The target is a DRBM domain-containing protein from Rhizoctonia solani, and the sequence used may be just one domain of it.

Target sequence: MSRQPDPVMTLNNILQRQGRTNALLWKETSVGPAHDPTWTVTAFIDRVEYGYGTCPRKMDARQEAARKVIFLTWLFRL

Starting nanobody (VHH): EVQLVESGGGLVQAGGSLRLSCVASGITSPANILAWYRQPPGNERDWVATIFRERTKYADSVKGRFTVSRDNAKNTLYLQMNSLEPEDTATYYCWDENNKIWGQGTLVTVSS

Predicted starting complex, target first:
Amino acid sequence: MSRQPDPVMTLNNILQRQGRTNALLWKETSVGPAHDPTWTVTAFIDRVEYGYGTCPRKMDARQEAARKVIFLTWLFRL
Amino acid sequence: EVQLVESGGGLVQAGGSLRLSCVASGITSPANILAWYRQPPGNERDWVATIFRERTKYADSVKGRFTVSRDNAKNTLYLQMNSLEPEDTATYYCWDENNKIWGQGTLVTVSS
């Protein structure tokens, strides 16, 4: 259970402190009808896929992807 | 739908080696974050090792003795355990962080 502030903001802050703000890229795709979409947001660091989230709302999918990247930066000192 | 099945556990003497396998059934991604955990008898489940692509990280208690690896063509995660000690006795579980799914576990018993 996360007690962090906004995961996307947290990830941006981590990368900014590392001088790597331009390493992060997002890819956003959706499937399903426009009134009931399923979004997948994928985060790339230096063009390598690090995490994705899949949710009915795009921002929620982005937050899920960000949480996985934050976990990886912590665990592997990326 | 992904399922994980561990195998390779058993009884081994201290100082011995075992290799555990975790076979994923279903579609997985090379970018999935995979891990091994273990639960000693009467204790909580403890983290052992994590692998993401070519990167690995280990708990201090197993560093230098255990090696995690994966074979993407076989959808299989491995744990090579060397220099086993009685304190390594536990049920070992594989974990897929992306799918949030555990395997059923495989028992490793290390006797002195």

The site combines target strand residues V48 to Y52, helical residues E64, K68, F71, L72, L75 and F76, and loop residues R77 and L78. Numbering is sequential along each chain, with no antibody scheme. Every statement about binding comes from a prediction of the interface, and the structures too are computed rather than measured.

Each candidate is built on the best design so far, the incumbent, and compared with it. Mutations are always in the binder, and they carry forward only when a candidate becomes the incumbent.

The first candidate combines I33->S in CDR1 with F52->L in CDR2. I33 rests against the target's F71 and L72, and F52 against its Y50, L72 and F76. Predicted affinity decreases, and the complex cannot be modelled reliably. Both mutations remove nonpolar bulk from a hydrophobic patch, a plausible cause, though their shares cannot be separated.

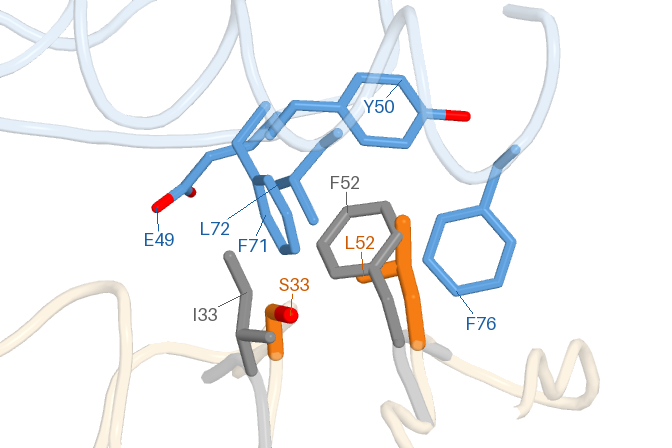
I33->S and F52->L beside target Y50, F71, L72 and F76, with old side chains gray, new ones orange and target residues blue. In every panel, a dashed line is a polar contact in that particular model; the description keeps to bonds found in a majority of the models.

F52->Y adds a hydroxyl to the ring that meets the target's Y50, L72 and F76. Predicted binding is weaker. No dependable binding mode emerges, but the hydroxyl may be crowded or buried without a hydrogen-bond partner.

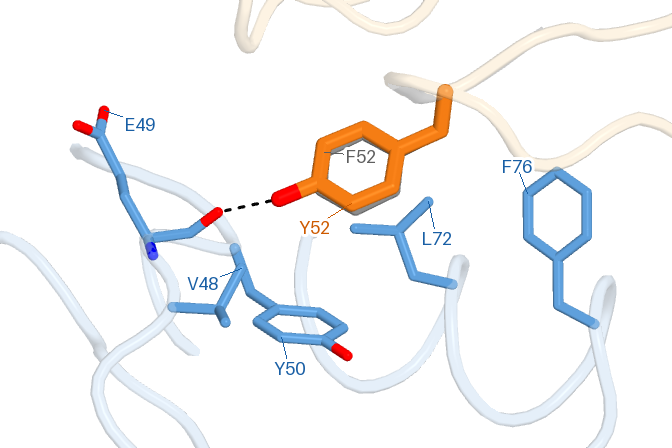
F52->Y with target V48, E49, Y50, L72 and F76.

Next, F52->M replaces the same ring, while N98->A shortens a CDR3 residue that grazes the target's Y52 and K68. The result is a predicted loss, with the binder's placement uncertain. Flexible methionine may be a poor substitute for a flat ring, although removing the asparagine amide could also contribute.

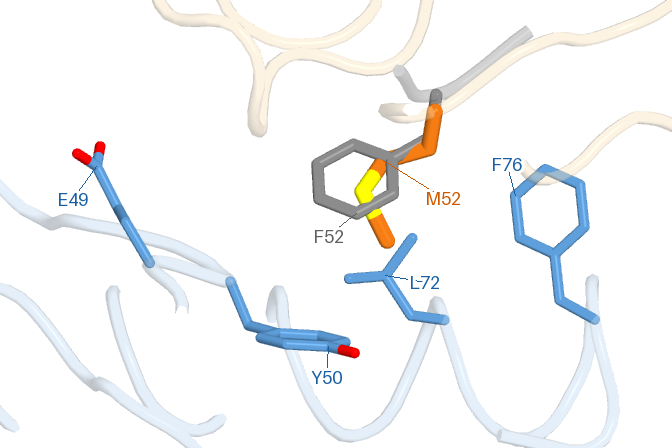
F52->M with target E49, Y50, L72 and F76.

F52->W enlarges the aromatic side chain facing the target's Y50, L72 and F76. Predicted affinity increases, and this candidate becomes the incumbent. Tryptophan keeps those contacts and also reaches target L78, so its broader ring probably covers the hydrophobic surface between strand and helix more fully.

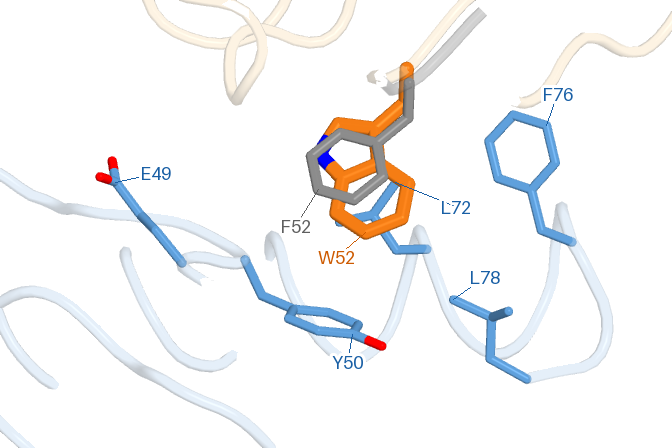
F52->W with target E49, Y50, L72, F76 and L78.

W52->T is paired with R55->V, also in CDR2. W52 spans the target's Y50, L72, F76 and L78, and R55 lies along the last two. Predicted binding is much weaker, and the model gives no trustworthy arrangement. Two short, branched side chains probably leave much of this patch uncovered.

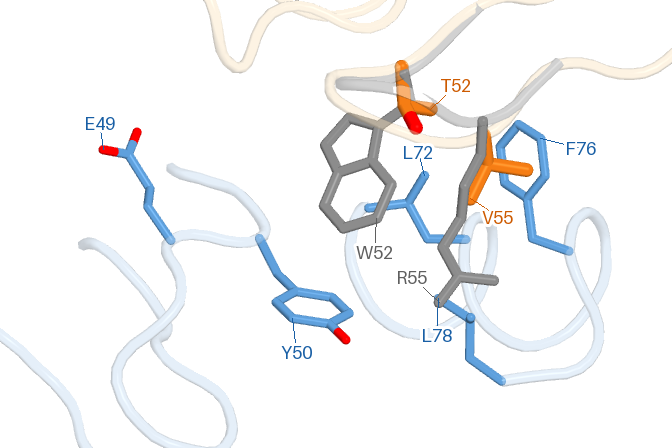
W52->T and R55->V, laid onto the earlier design's pose, with target Y50, L72, F76 and L78.

R53->V changes a CDR2 arginine that contacts target V48 and hydrogen-bonds to the backbone of target E49. The mutation is expected to reduce affinity. The new contacts are uncertain, but valine has neither arginine's reach nor a side-chain donor for that bond, which may explain the loss.

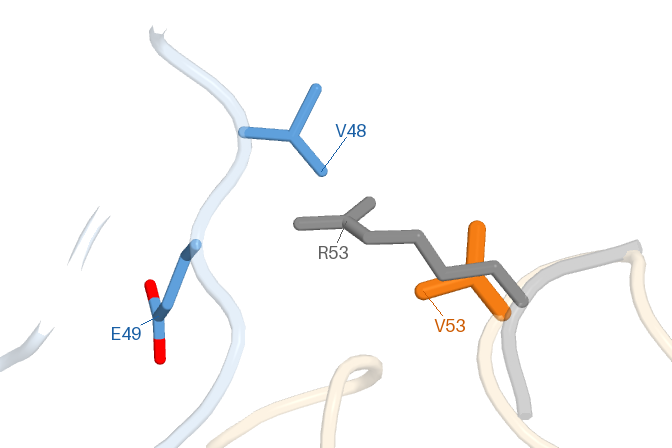
R53->V with target V48 and E49.

I33->Y puts an aromatic ring where isoleucine meets the target's F71 and L72. It is predicted to be damaging, and the binder has no well-defined placement. The space against the helix may suit a compact aliphatic group better than a long ring with a polar tip.

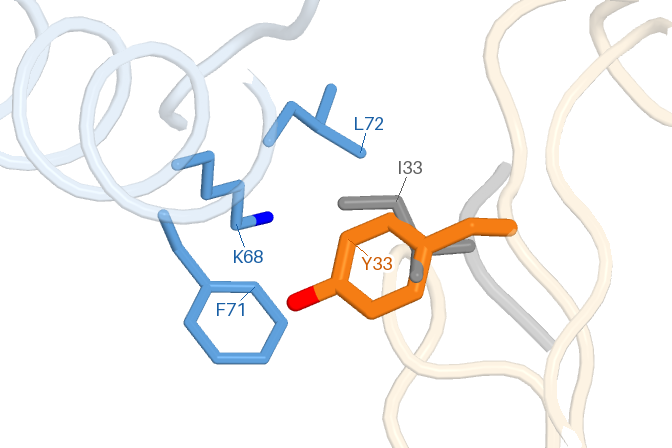
I33->Y with target K68, F71 and L72.

R55->K and K57->G come together in CDR2. R55 contacts the target's F76 and L78, while K57 touches L75 and sits near the like charge of R77. Predicted affinity decreases. K55 keeps both partners and binder I33 picks up target K68, but G57 only brushes F76. Losing the L75 contact may outweigh any relief of repulsion, or lysine may be an imperfect stand-in at position 55.

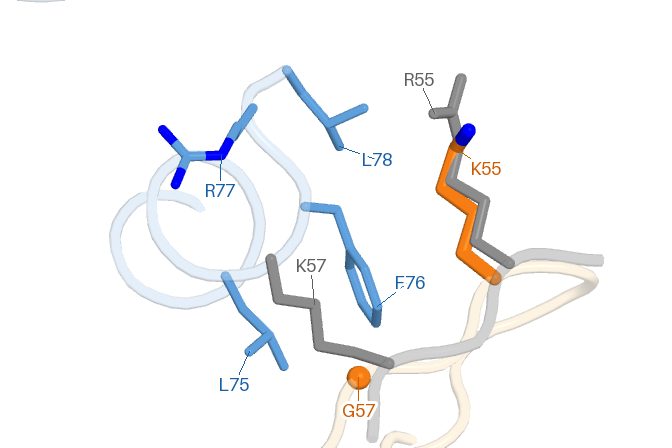
R55->K and K57->G with target L75, F76, R77 and L78.

R55->V on its own shortens the side chain lying along the target's F76 and L78. This brings a predicted loss. Valine still meets F76 but no longer reaches L78, suggesting that arginine's length provides useful packing even against uncharged residues.

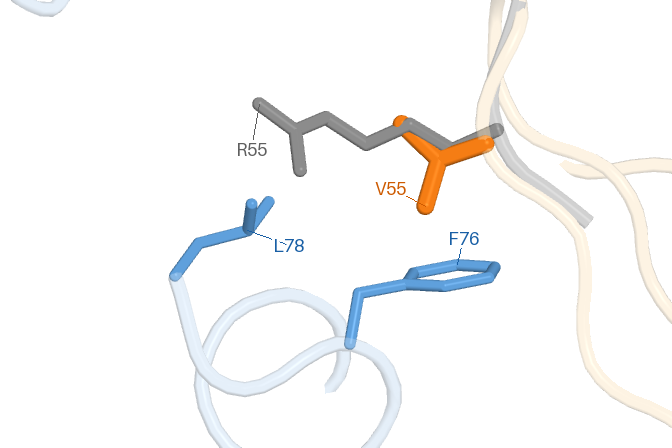
R55->V with target F76 and L78.

K100->N alters a CDR3 lysine in marginal contact with target E64. The mutation is predicted to be tolerated, with essentially no change, and the incumbent stays. Asparagine makes no persistent target contact, so the lysine's proximity to an opposite charge seems to contribute little.

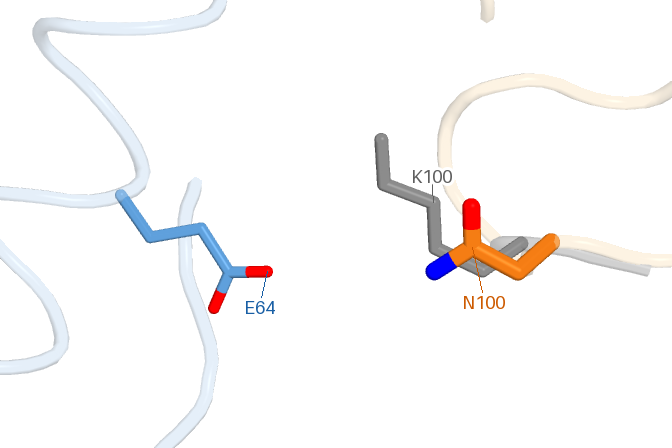
K100->N with target E64.

The next candidate carries E97->Y and K100->L in CDR3, where E97 lies against target K68 and K100 skims E64. Predicted binding is stronger, and both mutations enter the incumbent. Y97 contacts K68 and F71, while L100 has no lasting partner. Elsewhere, binder N32 meets target Y52 and binder I33 meets K68. Wider coverage of the site may explain the gain, but neither mutation can be credited alone.

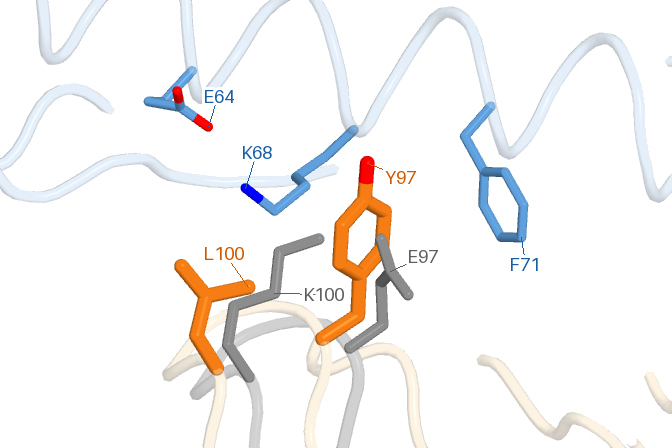
E97->Y and K100->L with target E64, K68 and F71.

R55->F and Y97->W change the residues that contact, respectively, the target's F76 and L78 and its K68 and F71. Together they are expected to reduce affinity. Both new rings keep the same partners, and binder N98 gains packing against K68, so the contacts do not explain the decline.

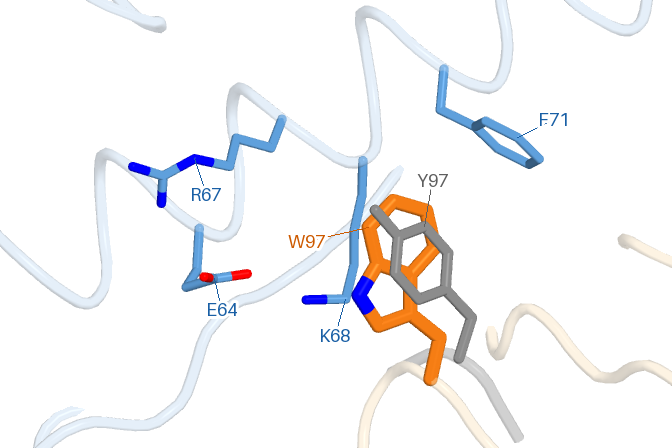
Y97->W with target E64, R67, K68 and F71.

In CDR1, P30->I replaces a proline with no regular target contact, and A31->S replaces an alanine that touches target E49. The pair is predicted to be advantageous and joins the incumbent. I30 stays clear of the target, and S31 lightly touches its Y52.

The larger changes lie elsewhere. Binder N32 gives up its packing and hydrogen bond with target Y52 and bonds to the backbone of Y50, while binder N98 gains a hydrogen bond to the backbone of Y52. Binder W52 adds target V48, and I33 loses F71. The altered loop may let the binder settle more closely along the strand.

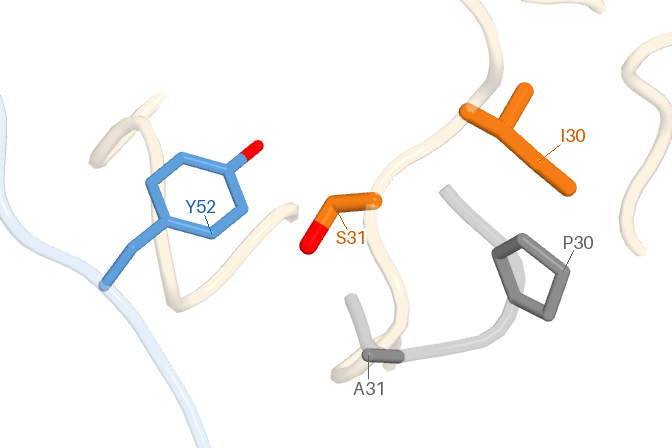
P30->I and A31->S near target Y52, with the old binder laid onto the new pose.

N98->D comes with L100->H. N98 rests against target Y52 and hydrogen-bonds to its backbone, and its own backbone bonds to K68. L100 only grazes E64. Predicted affinity decreases sharply.

D98 contacts Y52 and forms a salt bridge with K68 but loses both hydrogen bonds, and H100 makes no consistent contact. Binder N32 and W52 lose their bonds to the target's Y50 backbone, and W52 leaves V48. New contacts from S31 to target E49 and K68, and from I33 to F71, do not compensate. Aspartate lacks asparagine's amide donor, which could unsettle the bonding along the strand, though the histidine may share the blame.

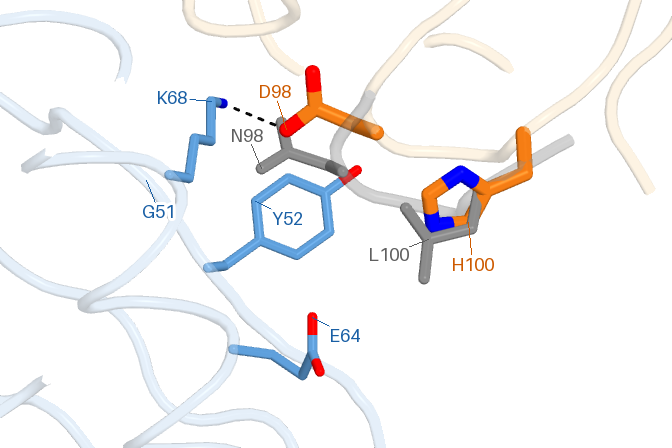
N98->D and L100->H with target G51, Y52, E64 and K68.

K57->R and L100->F enlarge a residue touching the target's L75 and F76 and another at the fringe of E64. Predicted binding is weaker. R57 keeps its partners and adds a hydrogen bond to the L75 backbone, and F100 lies against E64 and K68. These added contacts do not account for the loss, although R57 remains close to the positive charge of target R77.

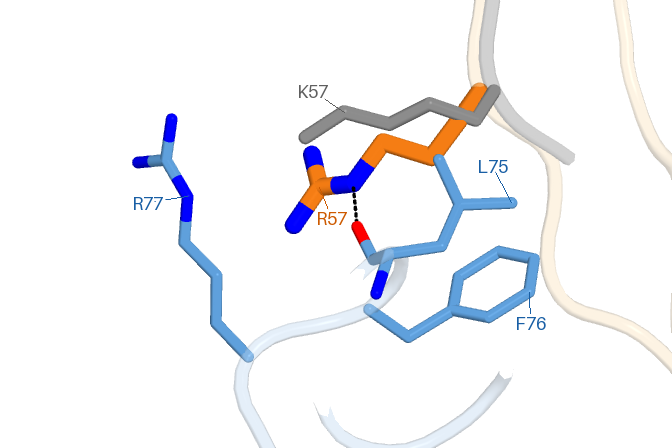
K57->R with target L75, F76 and R77.

Y97->E restores the original glutamate where tyrosine contacts the target's K68 and F71, and N99->Q lengthens a CDR3 residue that touches and hydrogen-bonds to target Y52. There is a predicted gain, making this the incumbent. E97 contacts F71 and bonds to K68 through its own backbone. Q99 touches Y52 without the hydrogen bond, and binder I33 loses K68. The cause is unclear from these contacts, but position 97 evidently need not be aromatic in this setting.

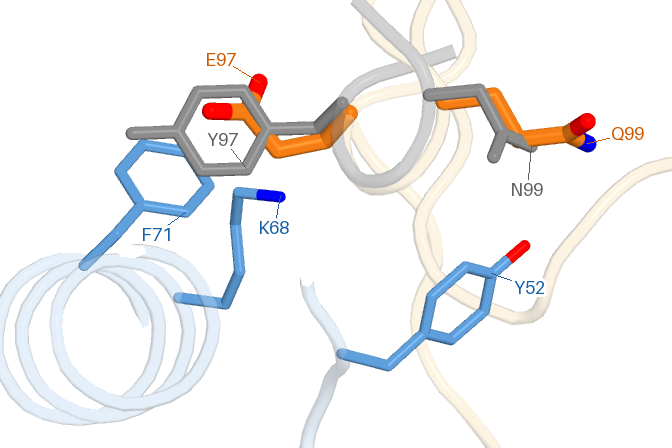
Y97->E and N99->Q with target Y52, K68 and F71.

R55->G removes the side chain covering the target's F76 and L78, and N98->V replaces the asparagine that hydrogen-bonds with its Y52 and K68. The combination is predicted to be severely damaging, and no credible complex results. The likely cause is the simultaneous loss of packing at one end of the site and polar anchoring at the other.

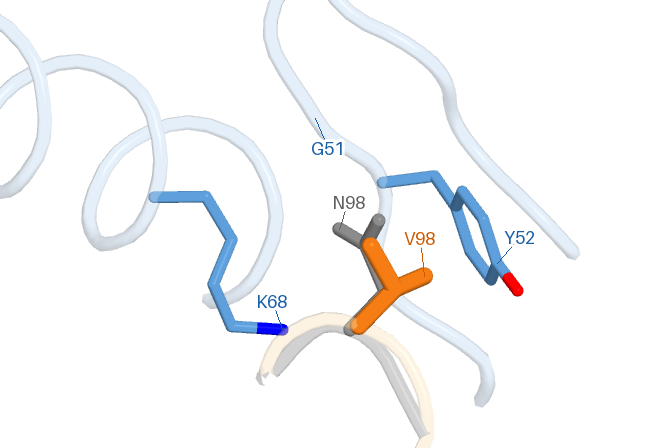
N98->V, laid onto the earlier design's pose, with target G51, Y52 and K68.

The best design overall is the incumbent produced by Y97->E and N99->Q. It differs from the start by P30->I, A31->S, F52->W, N99->Q and K100->L. Its predicted binding is far stronger than the starting nanobody's, and its interface is modelled with confidence.

Final sequence: EVQLVESGGGLVQAGGSLRLSCVASGITSISNILAWYRQPPGNERDWVATIWRERTKYADSVKGRFTVSRDNAKNTLYLQMNSLEPEDTATYYCWDENQLIWGQGTLVTVSS

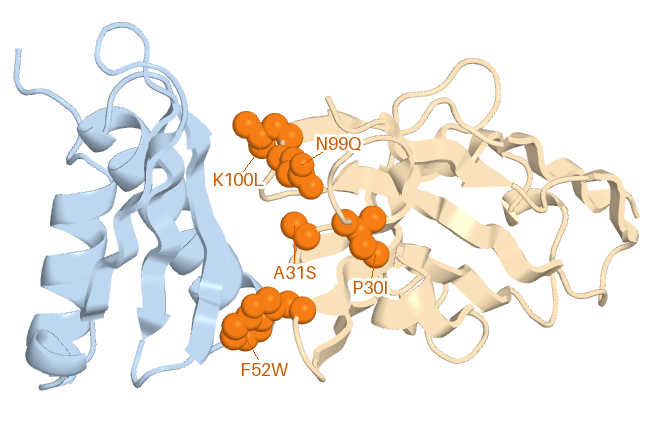
The whole final complex, with the target pale blue, the binder pale orange and side chains that differ from the start as orange spheres.

The predictions favor a binder that covers the target's hydrophobic patch and hydrogen-bonds to the backbone of the adjoining strand. Tryptophan at binder position 52 is the best-supported choice, contacting target V48, Y50, L72, F76 and L78. Around it, compact I33 meets L72, and the long side chains of R53, R55 and K57 cover V48, F76 with L78, and L75 with F76, respectively. Binder W47 and T50 also contact L75 but are untested.

On the polar side, the favored design bonds binder N32 and W52 to the target's Y50 backbone and N98 to its Y52 backbone, while the main chain at 97 and 98 engages K68. Neutral asparagine appears preferable at 98, although it is only ever changed alongside another residue. S31 and Q99 sit against target Y52, and position 100 seems peripheral.

The predictions argue against tyrosine at 33 or 52, valine at 53 or 55 and, less directly, smaller side chains at 33, 52 or 57. They also caution against trading backbone hydrogen bonds for a salt bridge to target K68, and against assuming that more bulk or extra contacts will raise predicted affinity.